Recognition of a helical, mixed-polarity surface by an antibody Fv

The surface covered by this antibody is built mainly from helices, with a few loop residues at its edge. It is a mixed surface: greasy side chains such as leucine, isoleucine, valine and alanine lie among polar threonines and glutamines, with an arginine and a glutamate adding charge. A binder therefore has to bury oily patches without stranding the polar groups between them. The target is a peptidoglycan binding-like domain-containing protein from Hyphomicrobiales, and the chain shown may be one domain of it.

Target sequence: MTEPDSWGSGATSAAGTKTPQGATLVSRAQTLLNKLGYDVGVPDGLAGEKTRTGVKRFQERNGLAQTGEVTIPLVTQLEALAS

The binder is an antibody Fv, a heavy-chain and a light-chain variable domain. Residues are numbered sequentially along each chain as shown, not by an antibody numbering scheme.

Starting design: VH: QVQLPESGPRLVKPSETLSLTCSVSGESISNDDYMWTWIRQHPGKGLEWIGNIANTGFALYSPSLKTRLTISIDTSKNQFYLRLNSATAADTAVYYCARAHLIVLLSGSISYYLDVWGQGTTVTVSS VL: DIVMTQSPLSLPVTPGEPASISCRSSQSLVDKYGVIRLDWYLQKPGQSPQLLIYLATERFSGVPDRFSGSGSGTYFTLKISRVEAEDVGVYYCMQISHPPPTFGQGTKVEIK

Computed backbone of the complex, before any changes:
């Protein structure tokens, strides 16, 4: 879990752990997408087709590559826009 | 091993544009674990956050600087940039770039810390 | 903007003795999930800042265990259990709970 992409040697924090799409991150994205009007259904933490489509629509409207992928930078942007 | 050298003109005349480059080495600027940050340290004052940018080009700016400020990123060059228009003597500072290491909290919300800093470059705004 | 106020601003220390630095925020830094986004940085003479503590209490990798962070609400403390000569410099707290991120004004720690 503490992999080479940790900040500095010997990292012991959660920051040394990256999940491309953890259930918690996906659920957060779904909640924020719904708040912004990109209806993705129940925030269940499962990156299904409805979630992927909503992410692509969000990305298109914000000039981003339409990957449909829930990533940490995506959620960071969603948090900034929904606050 | 990761290094973030800052570069750009050290002297800027008032009303001109302050432009700096941060060159990232030892790490890909496209890594989704990070955002890229500008911070300055004004003489006689402490540290001030200027803004940050994600590899996607999404940037957040200090409200006090936002009207004069652009942060941009070029992933093909592994660089990100600071452009501050209409410079004044108040912009005289040491400018740092820093890597923001993104943290996914148990709630799914995002935090970060600044784990790698450049050596800093002094910019003087003087007529 | 959230104002972060550090105390003391100057802290002369004797090696081997404990030291404590406080940071007070103008608003609570505790979010609805109980998370506190407060960091401590040390800027040694002639160097860039370096991370010591994040999320109020978490020691960054490689930071000696004589450094500890604590606090909640609006009051936060960085403690050094036994100060060493290499601990001199300016200590900054930084909050990122409420955009924009803001720093305290710094506490200069020096050997007396």
């Amino acid at each position: 879990m503490t992999e080479p992409d940790s900040w500095g040697s010997g990292a012991t924090s959660a920051a040394g752990t990256k999940t491309p799409q953890g259930a918690t991150l996906v659920s957060r994205a779904q909640t924020l997408l719904n708040k912004l009007g990109y209806d993705v259904g129940v925030p269940d933490g499962l990156a299904g087709e409805k979630t992927r489509t909503g992410v692509k629509r969000f990305q298109e409207r914000n000039g981003l590559a339409q990957t449909g992928e829930v990533t940490i930078p995506l959620v960071t942007q969603l948090e900034a826009l929904a606050s | 091993q990761v290094q973030l050298p800052e570069s750009g003109p050290r002297l800027v005349k008032p009303s001109e544009t302050l432009s700096l480059t941060c060159s990232v080495s030892g790490e890909s600027i496209s890594n989704d674990d990070y955002m890229w940050t500008w911070i300055r340290q004004h003489p006689g004052k402490g540290l001030e956050w200027i803004g940050n940018i994600a590899n996607t080009g999404f940037a957040l700016y200090s409200p006090s600087l936002k009207t004069r400020l652009t942060i941009s990123i070029d992933t093909s060059k592994n660089q990100f940039y600071l452009r501050l228009n209409s410079a004044t003597a108040a912009d005289t500072a040491v400018y740092y770039c820093a890597r923001a290491h993104l943290i996914v909290l148990l709630s799914g919300s995002i935090s970060y810390y600044l784990d790698v800093w450049g050596q800093g470059t002094t910019v003087t705004v003087s007529s | 903007d959230i104002v972060m106020t550090q105390s003391p601003l100057s802290l002369p220390v004797t090696p081997g003795e404990p030291a404590s630095i406080s940071c007070r925020s103008s608003q609570s830094l505790v979010d609805k999930y109980g998370v506190i986004r407060l960091d401590w940085y040390l800027q040694k003479p002639g160097q860039s800042p370096q991370l010591l503590i994040y999320l109020a209490t978490e020691r960054f990798s490689g930071v000696p265990d004589r450094f500890s962070g604590s606090g909640s609400g609006t009051y936060f403390t960085l403690k050094i259990s036994r100060v060493e000569a290499e601990d001199v410099g300016v200590y900054y707290c930084m909050q990122i709970s409420h955009p924009p991120p803001t720093f305290g004004q710094g506490t200069k720690v020096e050997i007396k």

Every structure and every effect on binding described here was computed by a model that predicts structures and judges their interfaces; none was measured.

In the starting design the heavy chain did nearly all the work. In its first CDR, Asp32 lay against target Pro73, Asp33 against Lys18 and Met35 against Thr76. In the second, Phe58 covered Gln77 and Ala80, and Leu60 also met Ala80. In the third, Leu102 and Val104 reached Ile72, Val104 also touched Leu25, and Ile110 sat on Ile72, Val75 and Glu79 while its backbone hydrogen-bonded to Glu79. The light chain offered only Lys32, close to target Arg28, a pairing of like charges that should repel. This design was the first incumbent.

The first edit was heavy-chain arginine 99 to serine, at the base of CDR-H3. Arg99 had no lasting contact with the target. The edited design scored level with the incumbent, which was kept. Ser99 made no lasting contact either, and although the modelled pose shifted, losing a long, charged side chain here seemed to matter little, probably because it had not been engaged with the target.

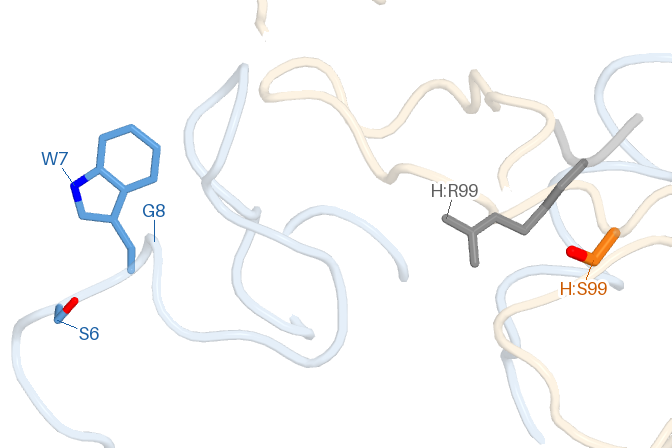
Heavy-chain arginine 99 to serine, with the old side chain in gray, the new one in orange and target residues Ser6, Trp7 and Gly8 in blue. Each close-up shows one of several predicted models, with close polar atoms joined by dashes; only those that persist from model to model count as bonds in the text.

Next came heavy-chain leucine 106 to glutamate, further along CDR-H3. Leu106 had only grazed target Thr24. The edited design is predicted to bind more tightly than the incumbent, and it took over that role. Glu106 touched Thr24 just as lightly, and the pose shifted. The contacts do not explain the gain; it can only be said that a charged side chain was accepted where an oily one had found little to bury itself against.

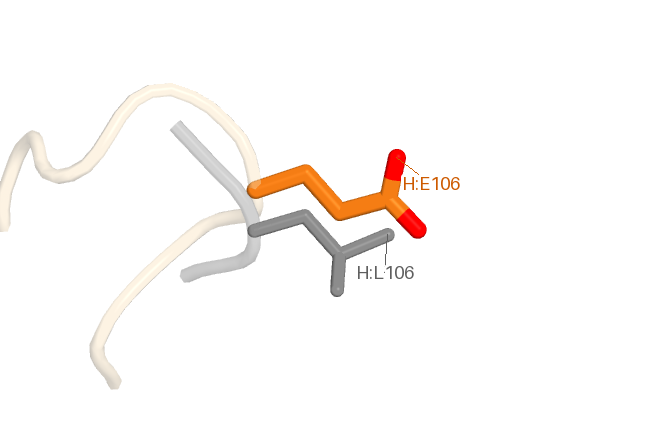
Heavy-chain leucine 106 to glutamate, where no target residue is close enough to be drawn.

The neighboring residue was then changed: heavy-chain serine 107 to tryptophan. Ser107 was in slight contact with target Thr24 and Arg28. With the edit, the modelled interface deteriorated, so the incumbent with Glu106 stayed. Trp107 had no firmer hold on Thr24 or Arg28 than serine had, and the pose moved. A likely reason is size: a large aromatic side chain had to be accommodated without gaining contact in return.

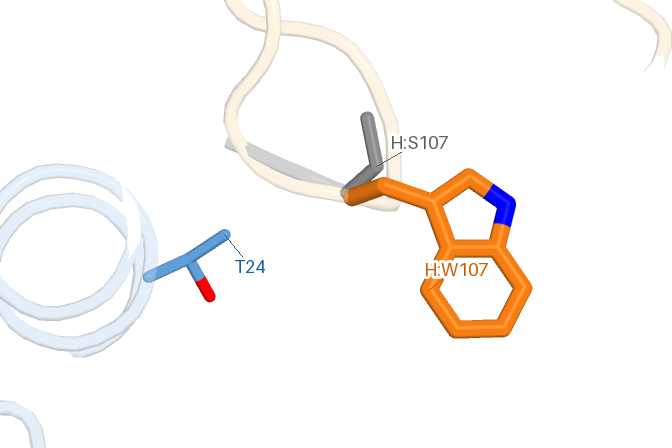
Heavy-chain serine 107 to tryptophan, beside target residue Thr24.

Heavy-chain histidine 101 to lysine followed, also in CDR-H3. His101 had no lasting contact with the target. The edited design was predicted to bind about as well as the incumbent, which was retained. Lys101 likewise found no partner, so its full positive charge probably had little nearby to attract or repel it.

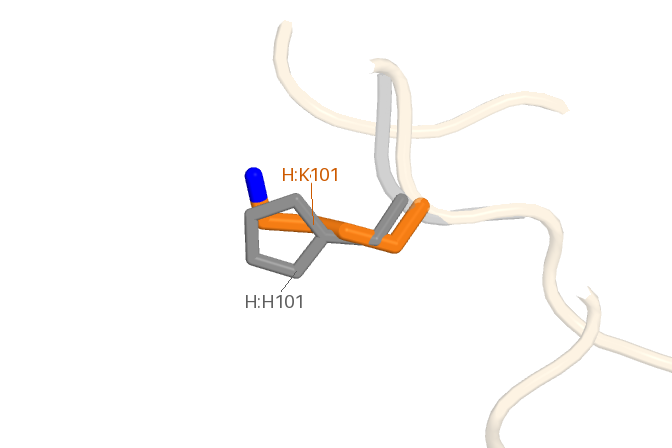
Heavy-chain histidine 101 to lysine, where no target residue is close enough to be drawn.

Attention moved to CDR-H2 with heavy-chain alanine 54 to leucine. Ala54 had made only marginal contact with target Pro73. This edit is predicted to improve binding, and the design carrying both Glu106 and Leu54 became the incumbent. Leu54 now rested on Pro73, Thr76 and Gln77. The pose shifted, bringing Thr56 against Leu64 and Phe58 against Leu81, while contacts from Asp32 to Thr71, Met35 to Thr76 and Ile110 to Ile72 were lost. The likeliest reason for the gain is that leucine's larger nonpolar side chain covered surface that alanine was too small to reach.

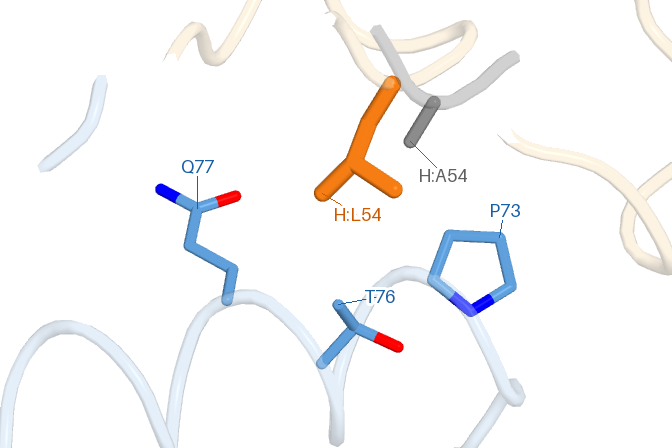
Heavy-chain alanine 54 to leucine, against target residues Pro73, Thr76 and Gln77.

Heavy-chain isoleucine 110 to leucine tested a subtle change of shape in CDR-H3. Ile110 lay on target Val75 and Glu79, with its backbone hydrogen-bonded to Glu79. The edited design scores below the incumbent and was set aside. Leu110 kept those contacts and the backbone hydrogen bond, and even added Thr76, but Val104 lost its contact with Gln21. The two side chains are equally greasy and equal in size, so the difference probably lies in where they branch and how that shape fits.

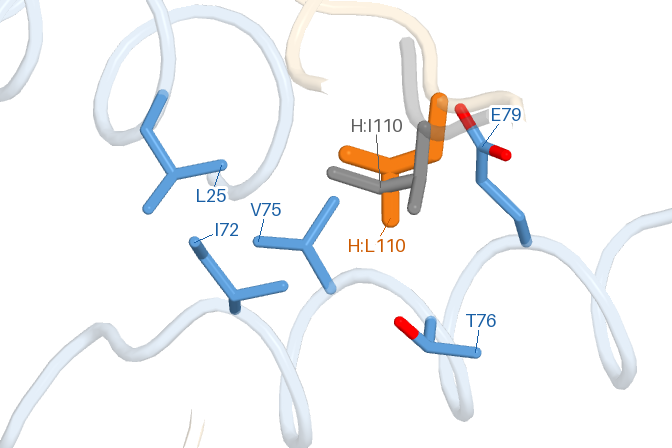
Heavy-chain isoleucine 110 to leucine, among target residues Leu25, Ile72, Val75, Thr76 and Glu79.

Heavy-chain histidine 101 to lysine was then tried again, now with Leu54 in place. His101 still had no lasting contact with the target. The outcome was again a tie, and the incumbent stood. Lys101 remained without a target partner, so the new background had not given this position a visible role.

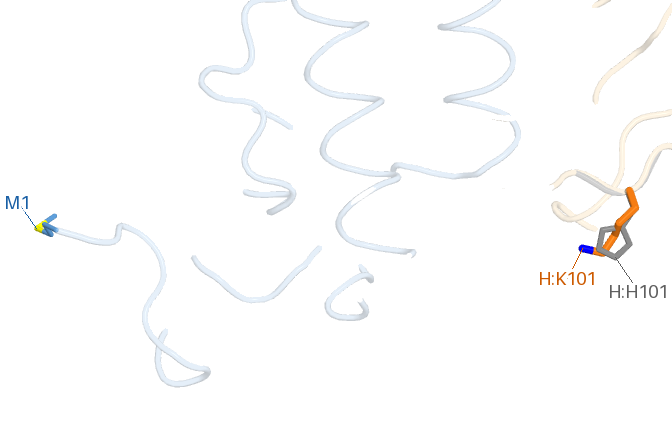
Heavy-chain histidine 101 to lysine in the Leu54 background, with target residue Met1 drawn.

The light chain was edited at a framework position, tyrosine 54 to tryptophan. Tyr54 had no lasting contact with the target. Predicted binding was essentially unchanged, and the incumbent kept its place. The pose shifted, yet Trp54 made no lasting contact either. Exchanging one large aromatic residue for another probably mattered little at a site that does not engage the target.

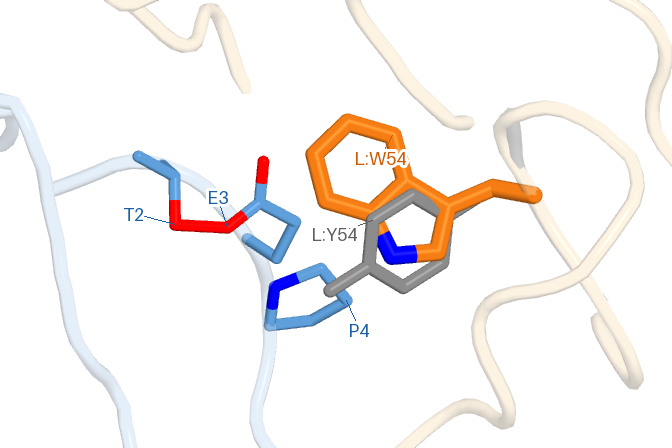
Light-chain tyrosine 54 to tryptophan, with the old binder laid onto the new pose and target residues Thr2, Glu3 and Pro4 drawn.

Heavy-chain isoleucine 103 to valine trimmed a side chain in CDR-H3 that had no lasting contact with the target. The design matched the incumbent without displacing it. Val103 gained no contact, and such a small loss of nonpolar bulk away from the interface would be expected to have little effect.

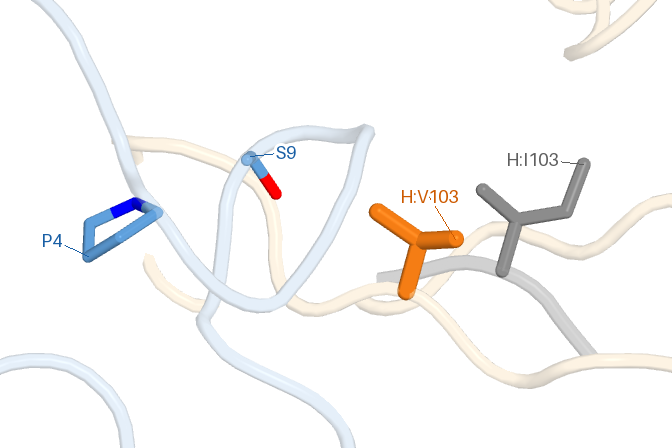
Heavy-chain isoleucine 103 to valine, near target residues Pro4 and Ser9.

In CDR-H1, heavy-chain aspartate 32 was changed to threonine. Asp32 lay against target Pro73. The edited design is predicted to bind more weakly, and the incumbent was kept. Thr32 still met Pro73, though the pose shifted. The edit removed a negative charge, which may be what was missed, but no charged partner for Asp32 appears among the contacts, so they do not settle the matter.

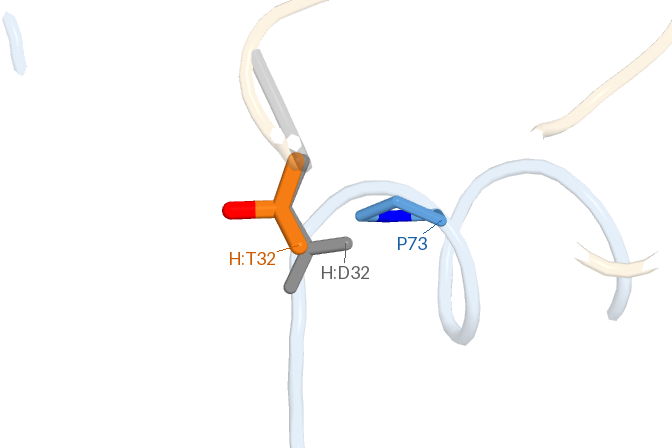
Heavy-chain aspartate 32 to threonine, with the old binder laid onto the new pose beside target residue Pro73.

Heavy-chain tyrosine 113 to serine replaced a large aromatic residue near the end of CDR-H3. Tyr113 had no lasting contact with the target. The two designs came out about even, so no change was carried forward. The pose nevertheless shifted, and Ser113, His101, Ile103 and Asp115 all came to rest against target Trp7. These added contacts brought no predicted advantage, a reminder that more contacts need not mean a better interface.

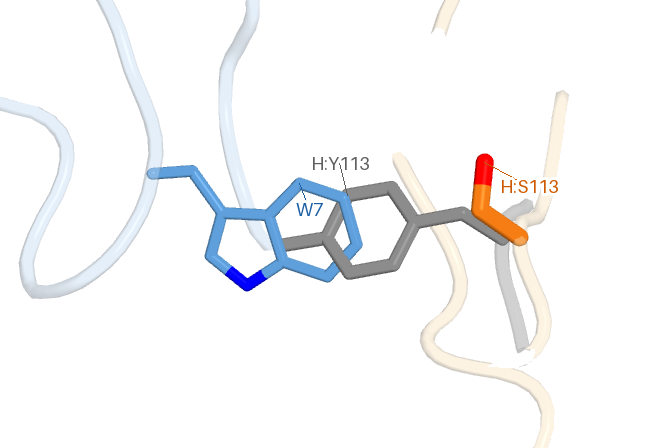
Heavy-chain tyrosine 113 to serine, with the old binder laid onto the new pose and target residue Trp7 drawn.

Position 103 was revisited with heavy-chain isoleucine 103 to threonine. In the incumbent, Ile103 remained free of lasting target contacts. The modelled interface neither improved nor deteriorated to any clear degree, and isoleucine stayed. Thr103 also stood apart from the target. Like valine, it was tolerated, which suggests that neither bulk nor polarity matters much here.

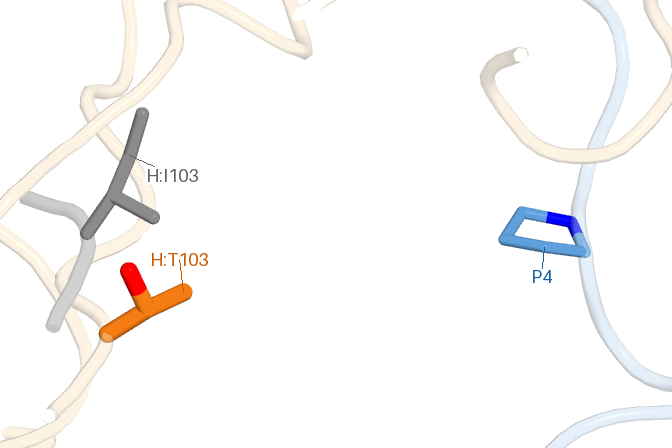
Heavy-chain isoleucine 103 to threonine, near target residue Pro4.

Heavy-chain leucine 60 to isoleucine altered the shape of a contacting residue in CDR-H2. Leu60 lay against target Ala80. The edited design was on a par with the incumbent, which remained in place. Ile60 held the same contact despite a shift in pose, plausibly because it offers Ala80 a nonpolar surface of the same size.

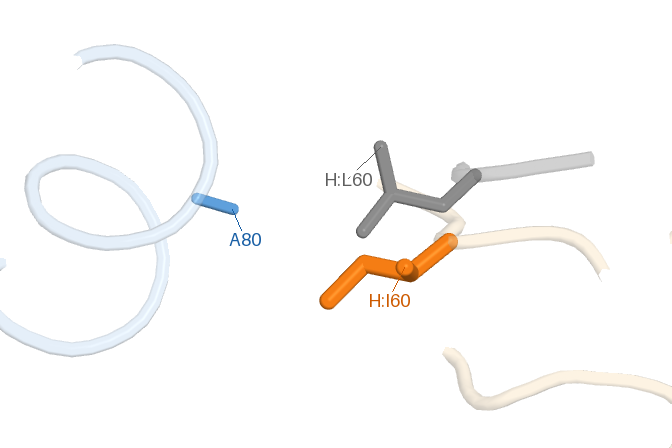
Heavy-chain leucine 60 to isoleucine, against target residue Ala80.

Heavy-chain leucine 54 to phenylalanine returned to the position already changed from alanine. Leu54 covered target Pro73, Thr76 and Gln77. The edited design is predicted to bind far more weakly, and Leu54 was retained. Phe54 kept Pro73 and Thr76 but lost Gln77; the pose shifted, and Thr56 lost Leu64. The bulky, flat aromatic ring probably fits this site less well than leucine's smaller, more flexible side chain.

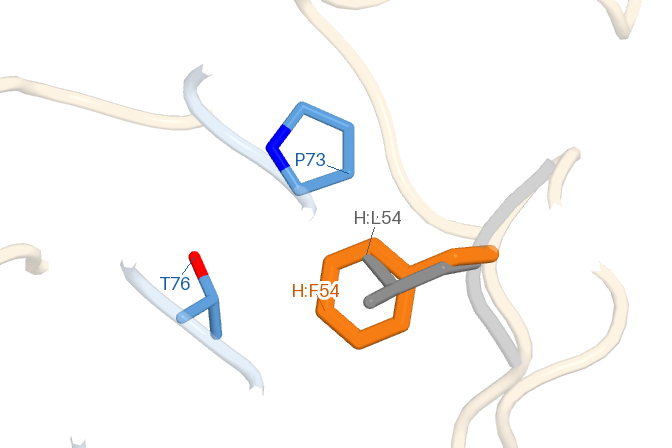
Heavy-chain leucine 54 to phenylalanine, with the old binder laid onto the new pose and target residues Pro73 and Thr76 drawn.

Heavy-chain glutamate 106 to tyrosine then tested the other position that had changed. Glu106 was only in glancing contact with target Thr24. The result was too close to the incumbent to separate them, and glutamate stayed. Tyr106 touched Thr24 no more firmly, and the pose shifted. Since an uncharged aromatic residue did about as well, a negative charge does not appear to be essential here.

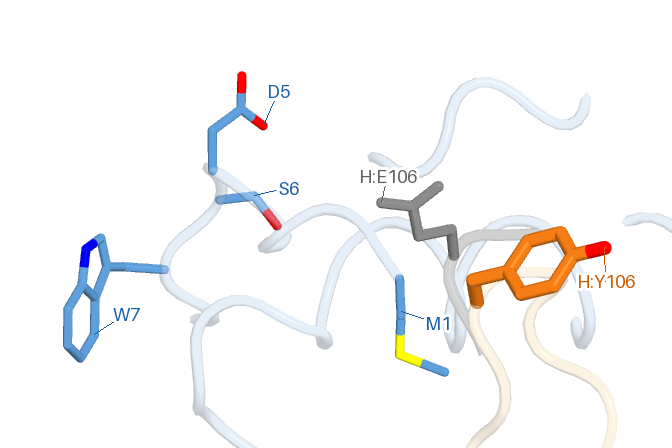
Heavy-chain glutamate 106 to tyrosine, with target residues Met1, Asp5, Ser6 and Trp7 drawn.

Heavy-chain leucine 60 to methionine was another exchange between nonpolar side chains. Leu60 still lay against target Ala80. No meaningful difference in predicted binding emerged, and the incumbent was unchanged. Met60 preserved the contact, in keeping with a site that asks mainly for a nonpolar side chain of moderate size.

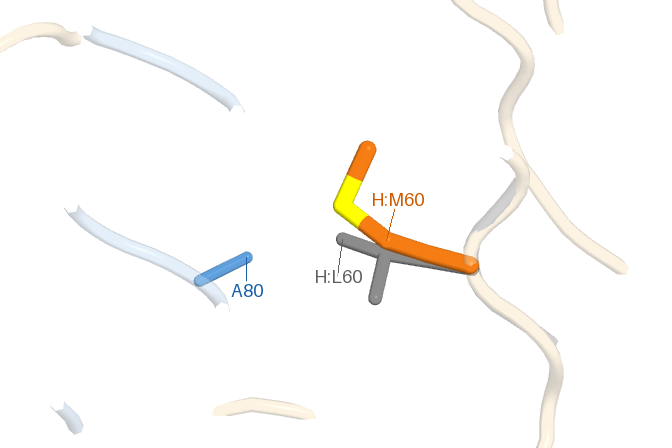
Heavy-chain leucine 60 to methionine, against target residue Ala80.

With the trials complete, the best design was the one carrying two heavy-chain edits, leucine 106 to glutamate and alanine 54 to leucine. It is predicted to bind far more tightly than the starting design, and the model was confident in its interface.

Final design: VH: QVQLPESGPRLVKPSETLSLTCSVSGESISNDDYMWTWIRQHPGKGLEWIGNILNTGFALYSPSLKTRLTISIDTSKNQFYLRLNSATAADTAVYYCARAHLIVLESGSISYYLDVWGQGTTVTVSS VL: DIVMTQSPLSLPVTPGEPASISCRSSQSLVDKYGVIRLDWYLQKPGQSPQLLIYLATERFSGVPDRFSGSGSGTYFTLKISRVEAEDVGVYYCMQISHPPPTFGQGTKVEIK

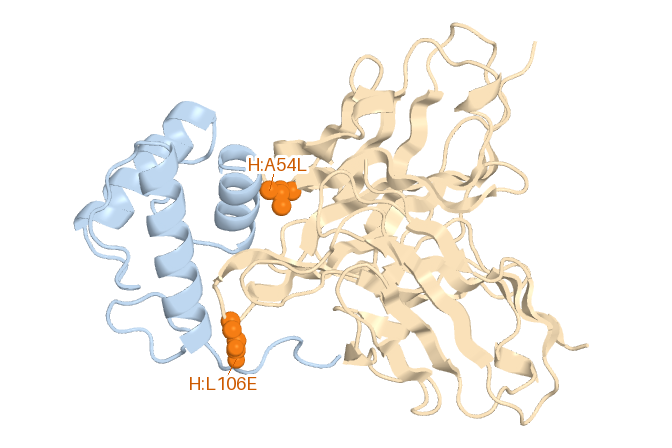
The whole final complex, with the target in pale blue, the binder in pale orange and the side chains that differ from the start as orange spheres.

The predictions favor a binder that meets this target mainly through its heavy chain. In CDR-H2, position 54 wants a mid-sized, flexible nonpolar side chain over Pro73, Thr76 and Gln77: leucine outscored both the smaller alanine and the bulkier phenylalanine. Position 60 needs a nonpolar side chain against Ala80, and leucine, isoleucine and methionine all served. Thr56 on Leu64 and Phe58 on Gln77, Ala80 and Leu81 complete this patch, though neither was edited.

In CDR-H3, isoleucine is favored over leucine at position 110, beside Val75 and Glu79, where the backbone hydrogen bond to Glu79 was present with either residue. Leu102 on Ile72, and Val104 on Gln21, Leu25 and Ile72, supply further nonpolar contact but were not tested. In CDR-H1, aspartate is favored over threonine at position 32, beside Pro73, for reasons the contacts leave open. At position 106, glutamate outscored leucine and tyrosine matched glutamate, so leucine is best avoided there, again without a clear explanation.

The predictions also advise against a bulky tryptophan at position 107 and phenylalanine at position 54. Heavy-chain positions 99, 101, 103 and 113 and light-chain position 54 tolerated the edits tried, so they offer freedom to change the sequence but little sign of better binding.